# Editing an antibody against an AlpA family transcriptional regulator

A tryptophan beside an arginine on one helix marks this site on the target, an AlpA family transcriptional regulator from Pseudomonadota. The binder is an antibody Fv. Every structure and binding effect here, however believable, is computed rather than measured.

Target: MHSAVYLSDTAIAQRFQVSRATVWRWTRSVAFPKPIKLSVGCTRWRLADIEAWEQTRNTPGRRR

Starting antibody: VH: EVKLDETGGGLVQPGRPMKLSCVASGFDFLDYLMNWVRQSPEKGLEWVAQIHSEDDGSETYYSDSVKGRFTISRDDSKSSVYLQMNNLRVEDMGIYYCTGIQVADAYWGQGTSVTVSS VL: DVVMTQTPLSLPVSLGDQASISCRSSQSLVLSDGIINLRWYLQKPGQSPKVLIYKVSNRYSGVPDRFSGSGSGTDFTLKISRVEAEDLGVYFCSQSRNHLITFGGGTKLEIK

The predicted pose of the binder on its target:
Amino acid sequence: MHSAVYLSDTAIAQRFQVSRATVWRWTRSVAFPKPIKLSVGCTRWRLADIEAWEQTRNTPGRRR
Amino acid sequence: EVKLDETGGGLVQPGRPMKLSCVASGFDFLDYLMNWVRQSPEKGLEWVAQIHSEDDGSETYYSDSVKGRFTISRDDSKSSVYLQMNNLRVEDMGIYYCTGIQVADAYWGQGTSVTVSS
Amino acid sequence: DVVMTQTPLSLPVSLGDQASISCRSSQSLVLSDGIINLRWYLQKPGQSPKVLIYKVSNRYSGVPDRFSGSGSGTDFTLKISRVEAEDLGVYFCSQSRNHLITFGGGTKLEIK
């Protein structure tokens, strides 16, 4: 059985050393992965999507 | 070009106040937790304070050595960070850097020197 | 609070030598997703610190491949395979697992 790893806004904030407000601001942008609402008050991002987005940021010339 | 420009340092007598300013450009300032970090020969690099963006409620954090005496603030519309330092002590002297640190990105200004001497 | 202990305080070398600098944290730096936000900086006289390595082992853009970082948990190492004159200066490790940032005490790399 394969299961996905999900990150909370707090976990993303810790991962990228940003505020939770920044995580939500990024979420409103076209490039950042959209979250999955697992239940009321439980919004999560797939780790695989976050990792993929992170790699595109590290491509030379991107984001700077 | 990323730039952080600290100003406001100088000579101050113990017990007196001083305010540092930092103006940022060349990066998405709203995305960064902003910090003051100071450096002295005795203590090396020492984190002083951090402030979250205004849309995150401007949450602040301080090292124990400065709590109650220093106040960090930011004005996101001016891409600026400030450090109000009250009741300065000799052990507060050093070079104060404004920083934005986010995974691979580590933006530091040139620093502004604070000398606390009677 | 996370304390970063850096050794040695001074590292005299000859040009072309390998240099090795240690940084140890008082607590594990591993986040819940397995990431460790551990950096190495070089500071030359009159300059602010410049990042060399982020996330333990990733070289920042433009950093020569003679610099390598390694480690896990609480123990981290920066190695310079062949020291050059431009590598001289003070090296710092730092961690930032939450809002709190802490630095090692520094290692001065100097010609013996």

Numbering runs sequentially along each chain. Each trial edits the best design so far, called the reference, and is compared with it.

## Trial 1: heavy-chain L30V + D56Y, light-chain N37S + R97K

Heavy-chain L30V + D56Y with light-chain N37S + R97K scores far below the reference. Originally, heavy-chain Leu30 rests against target Arg25, while heavy-chain Asp56 and light-chain Asn37 hydrogen-bond to the target backbone at Ala21 and Arg15, respectively. Light-chain Arg97 only grazes target Gln14. The variant cannot be placed reliably, leaving the cause open.

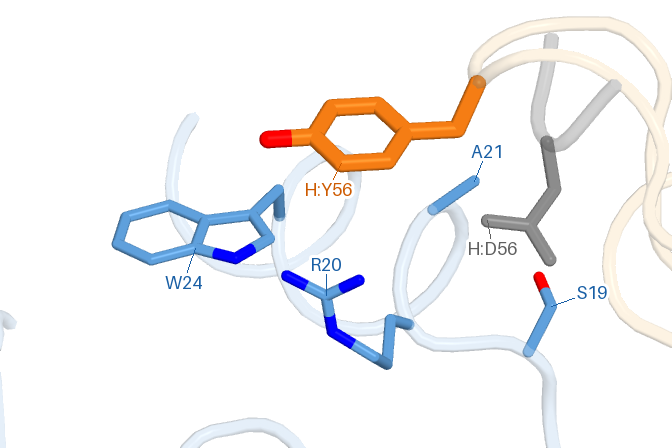
Heavy-chain D56Y, old side chain gray and new orange, with target Ser19, Arg20, Ala21 and Trp24 in blue. These views use one predicted model apiece and draw its polar contacts as dashes; some don't hold up in repeat predictions, and the text doesn't count them.

## Trial 2: heavy-chain L33Y + D105I, light-chain Y54F + S96G

Predicted affinity falls steeply with heavy-chain L33Y + D105I and light-chain Y54F + S96G. In the reference, heavy-chain Leu33 lies along target Gln17 to Ser19, and heavy-chain Asp105 pairs with target Arg64. Light-chain Ser96 hydrogen-bonds to target Gln17, and light-chain Tyr54 brushes target Asn58. Crowding or lost polar bonds could be responsible, but the new geometry is uncertain.

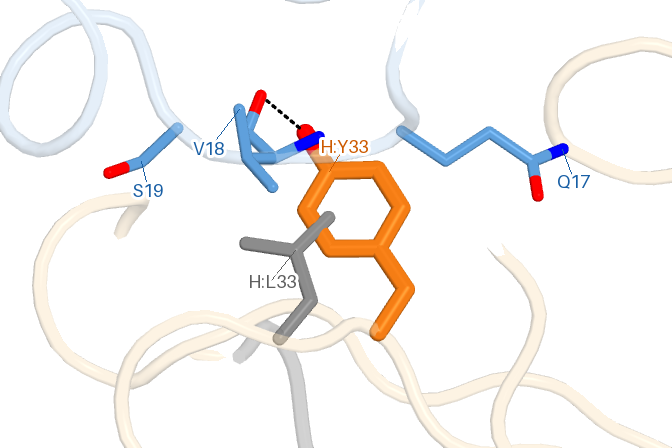
Heavy-chain L33Y with target Gln17, Val18 and Ser19.

## Trial 3: heavy-chain L30D

Heavy-chain L30D is predicted to be strongly deleterious. An acid near target Arg25 looks attractive, yet no dependable complex emerges. Arginine also has a hydrocarbon stem, which this CDR-H1 leucine may suit better.

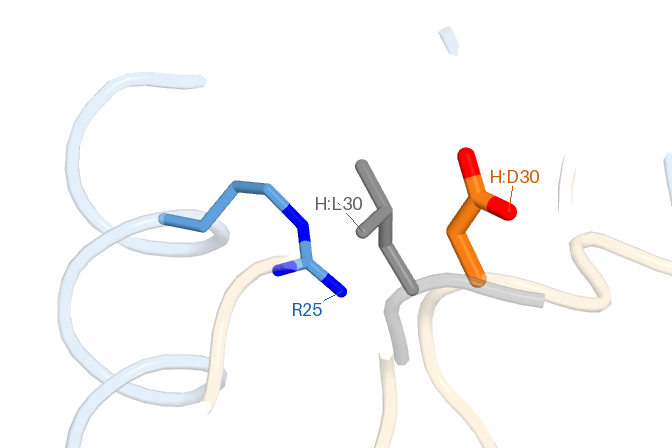
Heavy-chain L30D with target Arg25.

## Trial 4: heavy-chain L30V + I101S, light-chain D33R + R39K

Heavy-chain L30V + I101S with light-chain D33R + R39K ranks far lower. Light-chain Asp33 forms a salt bridge with target Arg15, so reversing its charge plausibly causes repulsion. The other edits alter the leucine against target Arg25 and neighbours of target Gln17, including the hydrogen-bonding light-chain Arg39. No trustworthy structure separates these effects.

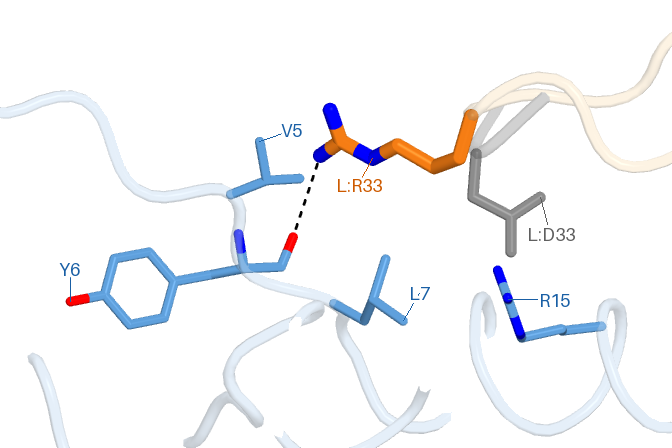
Light-chain D33R with target Val5, Tyr6, Leu7 and Arg15.

## Trial 5: heavy-chain D31Q

Heavy-chain D31Q is far inferior by the score. This CDR-H1 aspartate nestles against target Thr22 and Trp26, hydrogen-bonds to the tryptophan, and forms salt bridges with target Arg25 and Arg63. Glutamine, longer and uncharged, probably cannot do all this, though its placement is unresolved.

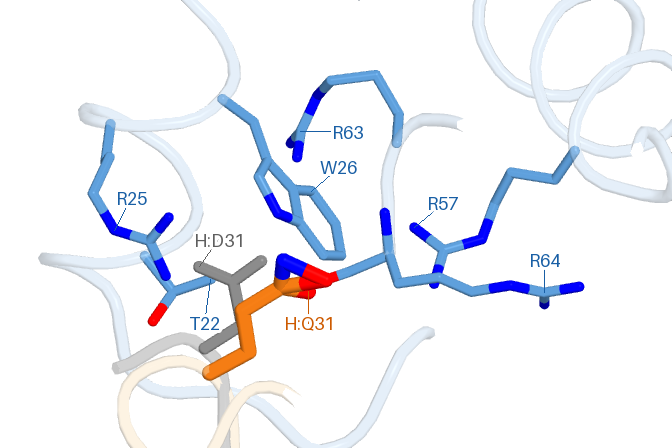
Heavy-chain D31Q with target Thr22, Arg25, Trp26 and Arg63.

## Trial 6: heavy-chain D56N

Heavy-chain D56N scores above the starting design and becomes the reference. Like the aspartate, this CDR-H2 asparagine sits against target Ser19 and Ala21 and hydrogen-bonds to the Ala21 backbone. Nearby, heavy-chain His52 gains a hydrogen bond to Ser19. This uncharged patch apparently needs a short polar partner without needing a charge.

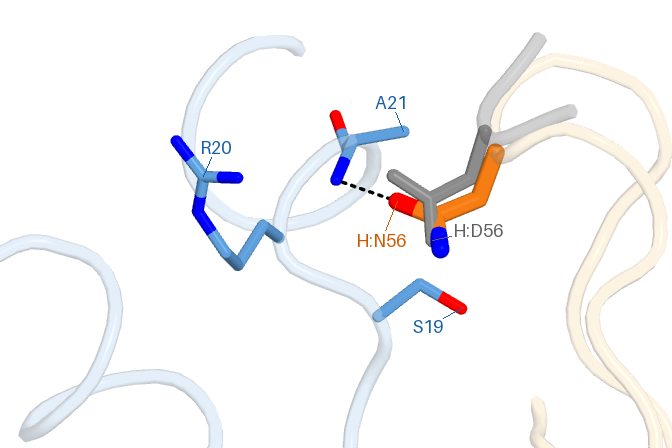
Heavy-chain D56N with target Ser19, Arg20 and Ala21.

## Trial 7: heavy-chain Y32N + D55S, light-chain D33I + Y54S

With heavy-chain Y32N + D55S and light-chain D33I + Y54S, predicted affinity falls sharply. The tyrosines make little or no target contact, whereas heavy-chain Asp55 pairs with target Arg25 and light-chain Asp33 with target Arg15. Losing these salt bridges is a reasonable explanation, unconfirmed by any reliable model.

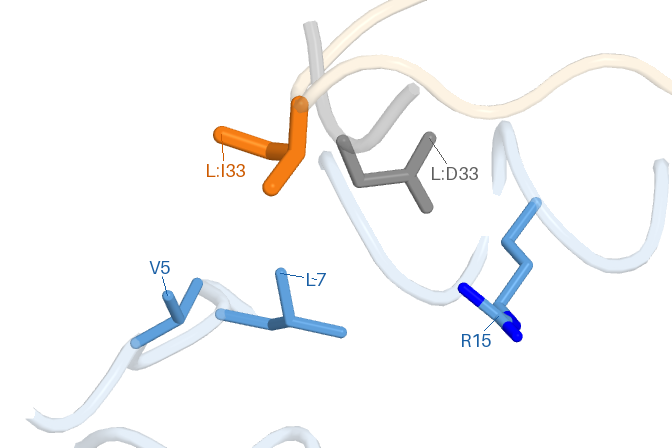
Light-chain D33I with target Val5, Leu7 and Arg15.

## Trial 8: heavy-chain D31S + L33Y + S53Y + D55Q

Heavy-chain D31S + L33Y + S53Y + D55Q ranks much lower. It removes the acids facing target Arg25 and puts bulky rings where smaller residues border target Ser19. Either could disrupt the fit, and no clear binding arrangement is found.

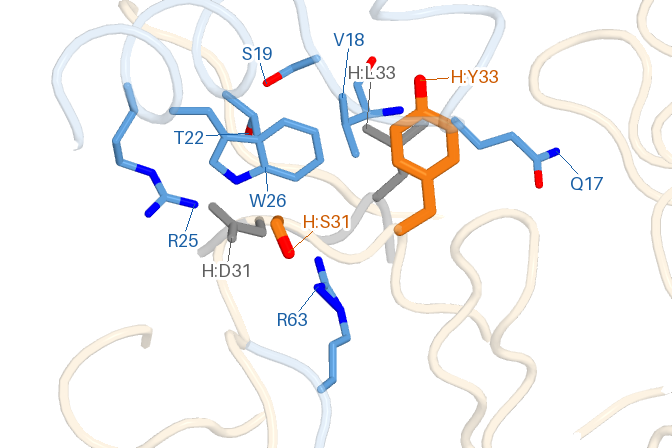
Heavy-chain D31S + L33Y with target Gln17, Val18, Ser19, Thr22, Arg25 and Trp26.

## Trial 9: heavy-chain N56I, light-chain Y54Q

Heavy-chain N56I with light-chain Y54Q scores far below the reference. An isoleucine side chain cannot reproduce asparagine's hydrogen bond to the target Ala21 backbone. The light-chain edit also removes a ring that skims target Asn58. The variant's position is uncertain, and neither edit is isolated.

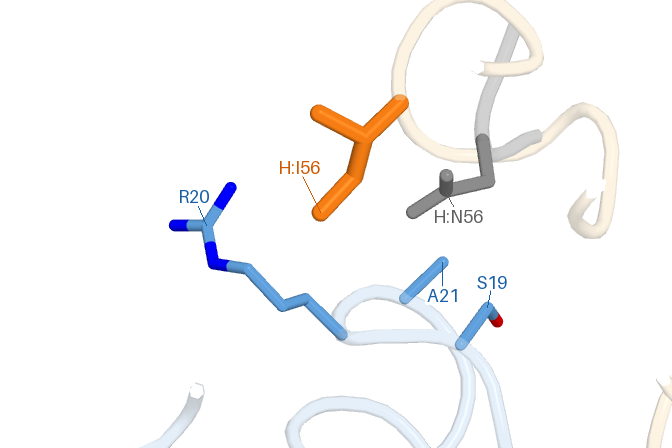
Heavy-chain N56I with target Ser19, Arg20 and Ala21.

## Trial 10: heavy-chain D31S + A104I

Heavy-chain D31S + A104I is predicted to be highly deleterious. Serine only brushes target Arg25 and Trp26, giving up the aspartate's salt bridge and hydrogen bond. The isoleucine scarcely reaches target Asn58 and Arg63. Heavy-chain Gln102 loses its packing against Trp26, and heavy-chain Leu30 trades packing against Arg25 for a backbone hydrogen bond, suggesting that the whole patch loosens.

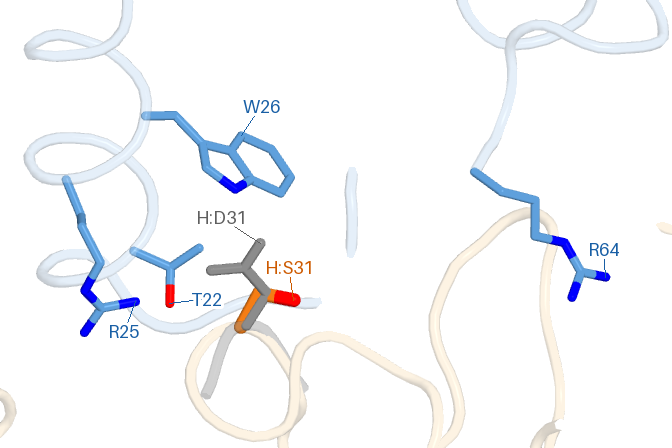
Heavy-chain D31S with target Thr22, Arg25, Trp26 and Arg64.

## Trial 11: heavy-chain L30D

Heavy-chain L30D, now on the reference carrying D56N, is again far inferior by the score. This time the contacts are readable: the aspartate's backbone hydrogen-bonds to target Arg25, but no salt bridge replaces leucine's packing. Heavy-chain Ser53 gains a hydrogen bond to target Ser19, evidently too little compensation. A nearby opposite charge does not guarantee an ion pair.

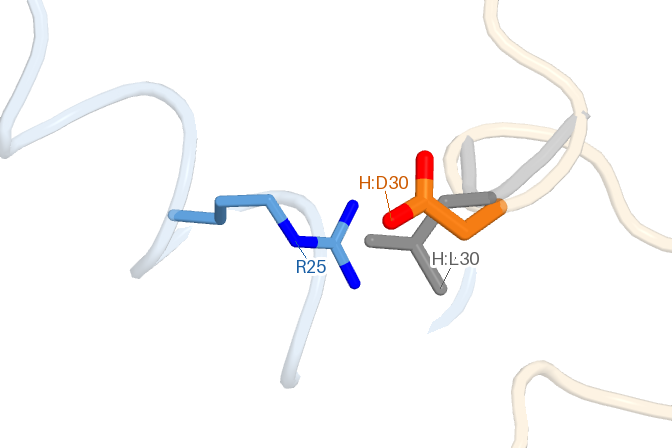
Heavy-chain L30D beside target Arg25.

## Trial 12: heavy-chain S53K + D55G

Predicted affinity falls greatly with heavy-chain S53K + D55G. Glycine forfeits the salt bridge to target Arg25. The lysine's backbone bonds to target Ser19, but heavy-chain His52 loses its own hydrogen bond there, and heavy-chain Asn56 loses its Ser19 packing and its bond to target Ala21. CDR-H2 seems to work as a unit.

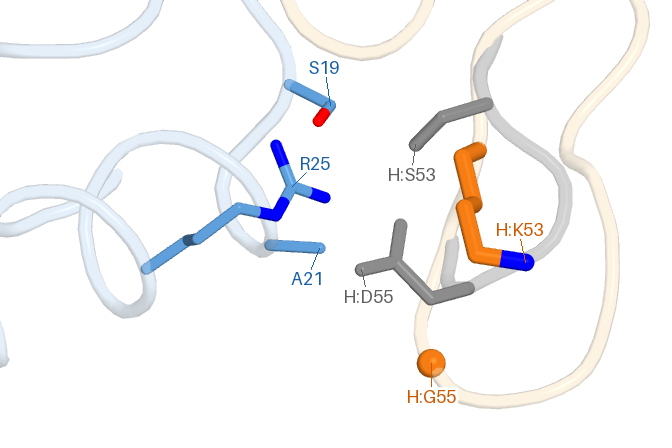
Heavy-chain S53K + D55G with target Ser19, Ala21 and Arg25.

## Trial 13: heavy-chain V103F + A104L, light-chain I35S + S96T

Heavy-chain V103F + A104L with light-chain I35S + S96T ranks higher, and all four edits enter the reference. In CDR-H3, valine meets only target Phe16. Phenylalanine also reaches target Trp53, Glu54 and Arg57, and makes a backbone-to-backbone hydrogen bond with Phe16. Leucine settles against target Arg57 and Asn58, where alanine has no lasting contact.

Light-chain Ser35 largely relinquishes target Arg15, and light-chain Thr96 packs against target Gln17 instead of hydrogen-bonding. Light-chain Asn37 and Tyr54 gain hydrogen bonds to the target's Gln14 backbone and Asn58, respectively. Fuller coverage of the aromatic patch plausibly helps, although no single edit can be credited.

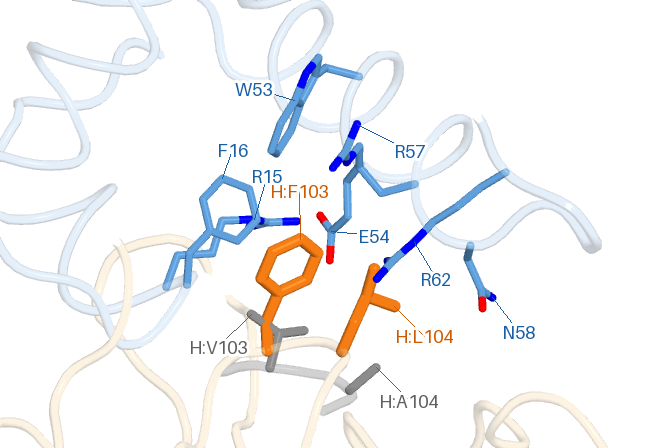
Heavy-chain V103F + A104L with target Phe16, Trp53, Glu54, Arg57 and Asn58.

## Trial 14: heavy-chain G57D, light-chain S61Y

Heavy-chain G57D with light-chain S61Y is superior by the score, and both are carried forward. Neither original residue steadily touches the target, nor does the new aspartate. The CDR-L2 tyrosine lies against target Asn58 and Pro60, and its backbone hydrogen-bonds to Asn58, as that of light-chain Arg59 now does. Heavy-chain Asp28 gains packing against target Arg64. The contacts point to the tyrosine, but an indirect contribution from the aspartate remains possible.

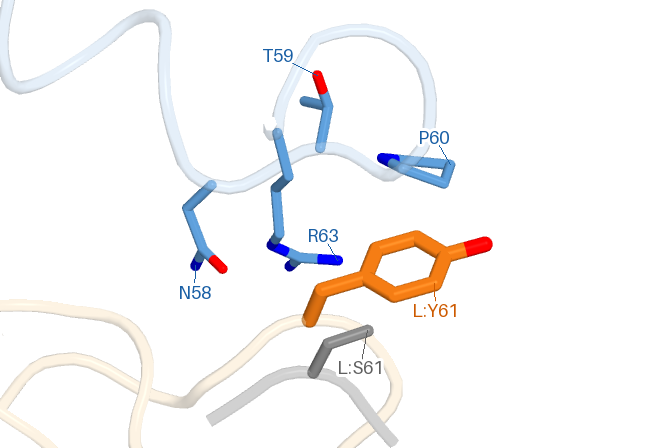
Light-chain S61Y with target Asn58, Thr59, Pro60 and Arg63.

## Trial 15: heavy-chain L30Y + D55H

Heavy-chain L30Y + D55H scores far below the reference. Tyrosine preserves packing against target Arg25, but histidine loses the salt bridge to it. Heavy-chain Leu33 and His52 also release target Ser19. As in trial 12, the missing acid is a suspect, though never tested alone.

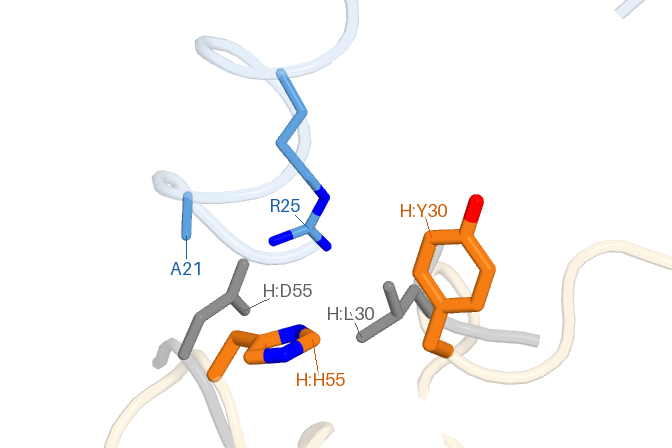
Heavy-chain L30Y + D55H with target Ala21 and Arg25.

## Trial 16: heavy-chain D31G, light-chain Y54V

Heavy-chain D31G with light-chain Y54V is predicted to be severely deleterious. Glycine abandons the aspartate's bonds to target Arg25 and Trp26, and valine loses the framework tyrosine's hold on target Asn58. Light-chain Arg59 also loses its Asn58 bond, and light-chain Lys55 its packing against target Glu54. A new bond from light-chain Arg39 to target Gln17 apparently cannot offset this.

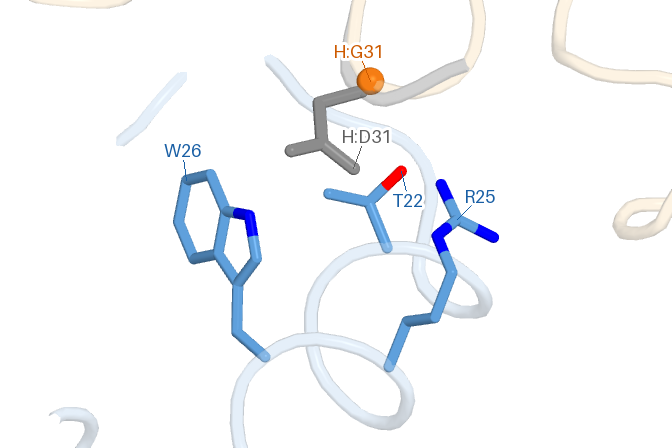
Heavy-chain D31G with target Thr22, Arg25 and Trp26.

## Trial 17: light-chain H99P

Light-chain H99P is predicted to be roughly neutral and is not kept. Neither residue at this CDR-L3 position steadily contacts the target. Light-chain Leu31 gains packing against target Gln14, while light-chain Asn98 loses its hydrogen bond there and heavy-chain His52 its bond to target Ser19. These shifts may cancel or matter little.

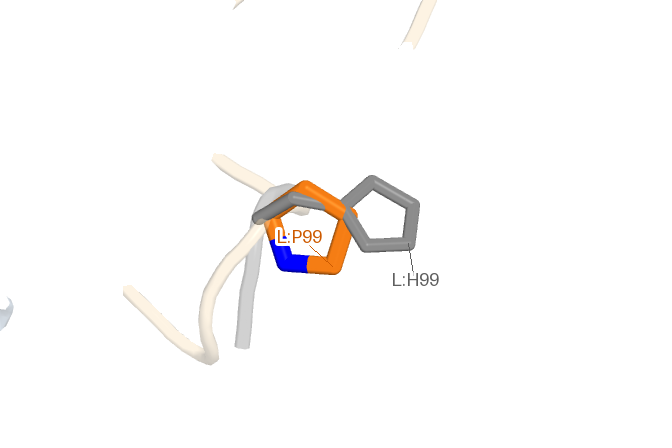
Light-chain H99P, with no target residue near enough to draw.

## The best design and what the target wants

The best design comes from trial 14 and ranks far higher than the start, with a confidently modelled interface. It carries heavy-chain D56N + G57D + V103F + A104L and light-chain I35S + S61Y + S96T.

Final antibody: VH: EVKLDETGGGLVQPGRPMKLSCVASGFDFLDYLMNWVRQSPEKGLEWVAQIHSEDNDSETYYSDSVKGRFTISRDDSKSSVYLQMNNLRVEDMGIYYCTGIQFLDAYWGQGTSVTVSS VL: DVVMTQTPLSLPVSLGDQASISCRSSQSLVLSDGSINLRWYLQKPGQSPKVLIYKVSNRYYGVPDRFSGSGSGTDFTLKISRVEAEDLGVYFCSQTRNHLITFGGGTKLEIK

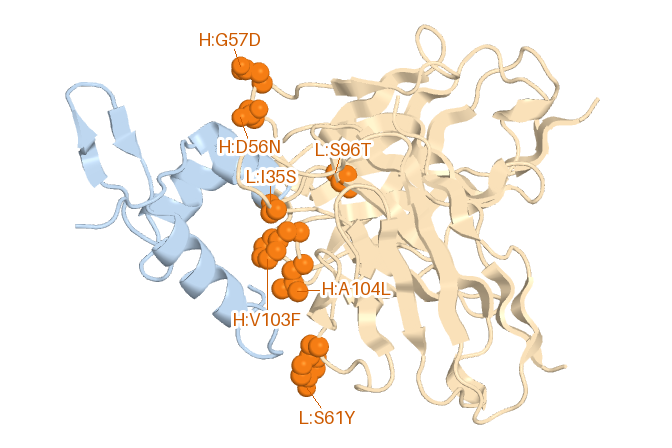
The whole final complex, target pale blue and binder pale orange, with side chains that differ from the start as orange spheres.

Around target Arg25 and Trp26, the predictions favor aspartates at heavy-chain 31 and 55, with leucine packing at 30. Single edits support positions 30 and 31; the case for 55 is inferred from combinations. Along target Gln17 to Ala21, they favor heavy-chain Leu33, His52 and the neutral, polar Asn56. Light-chain Asp33 complements target Arg15, and light-chain Asn37 bonds to the target backbone there.

On the evidence of grouped edits, they also favor large hydrophobic residues at heavy-chain 103 and 104 against target Phe16, Trp53 and Arg57, and tyrosines at light-chain 54 and 61 around target Asn58 and Pro60. They argue against removing acids already paired with arginines, placing aspartate at heavy-chain 30 and, more tentatively, crowding target Ser19 with bulky side chains.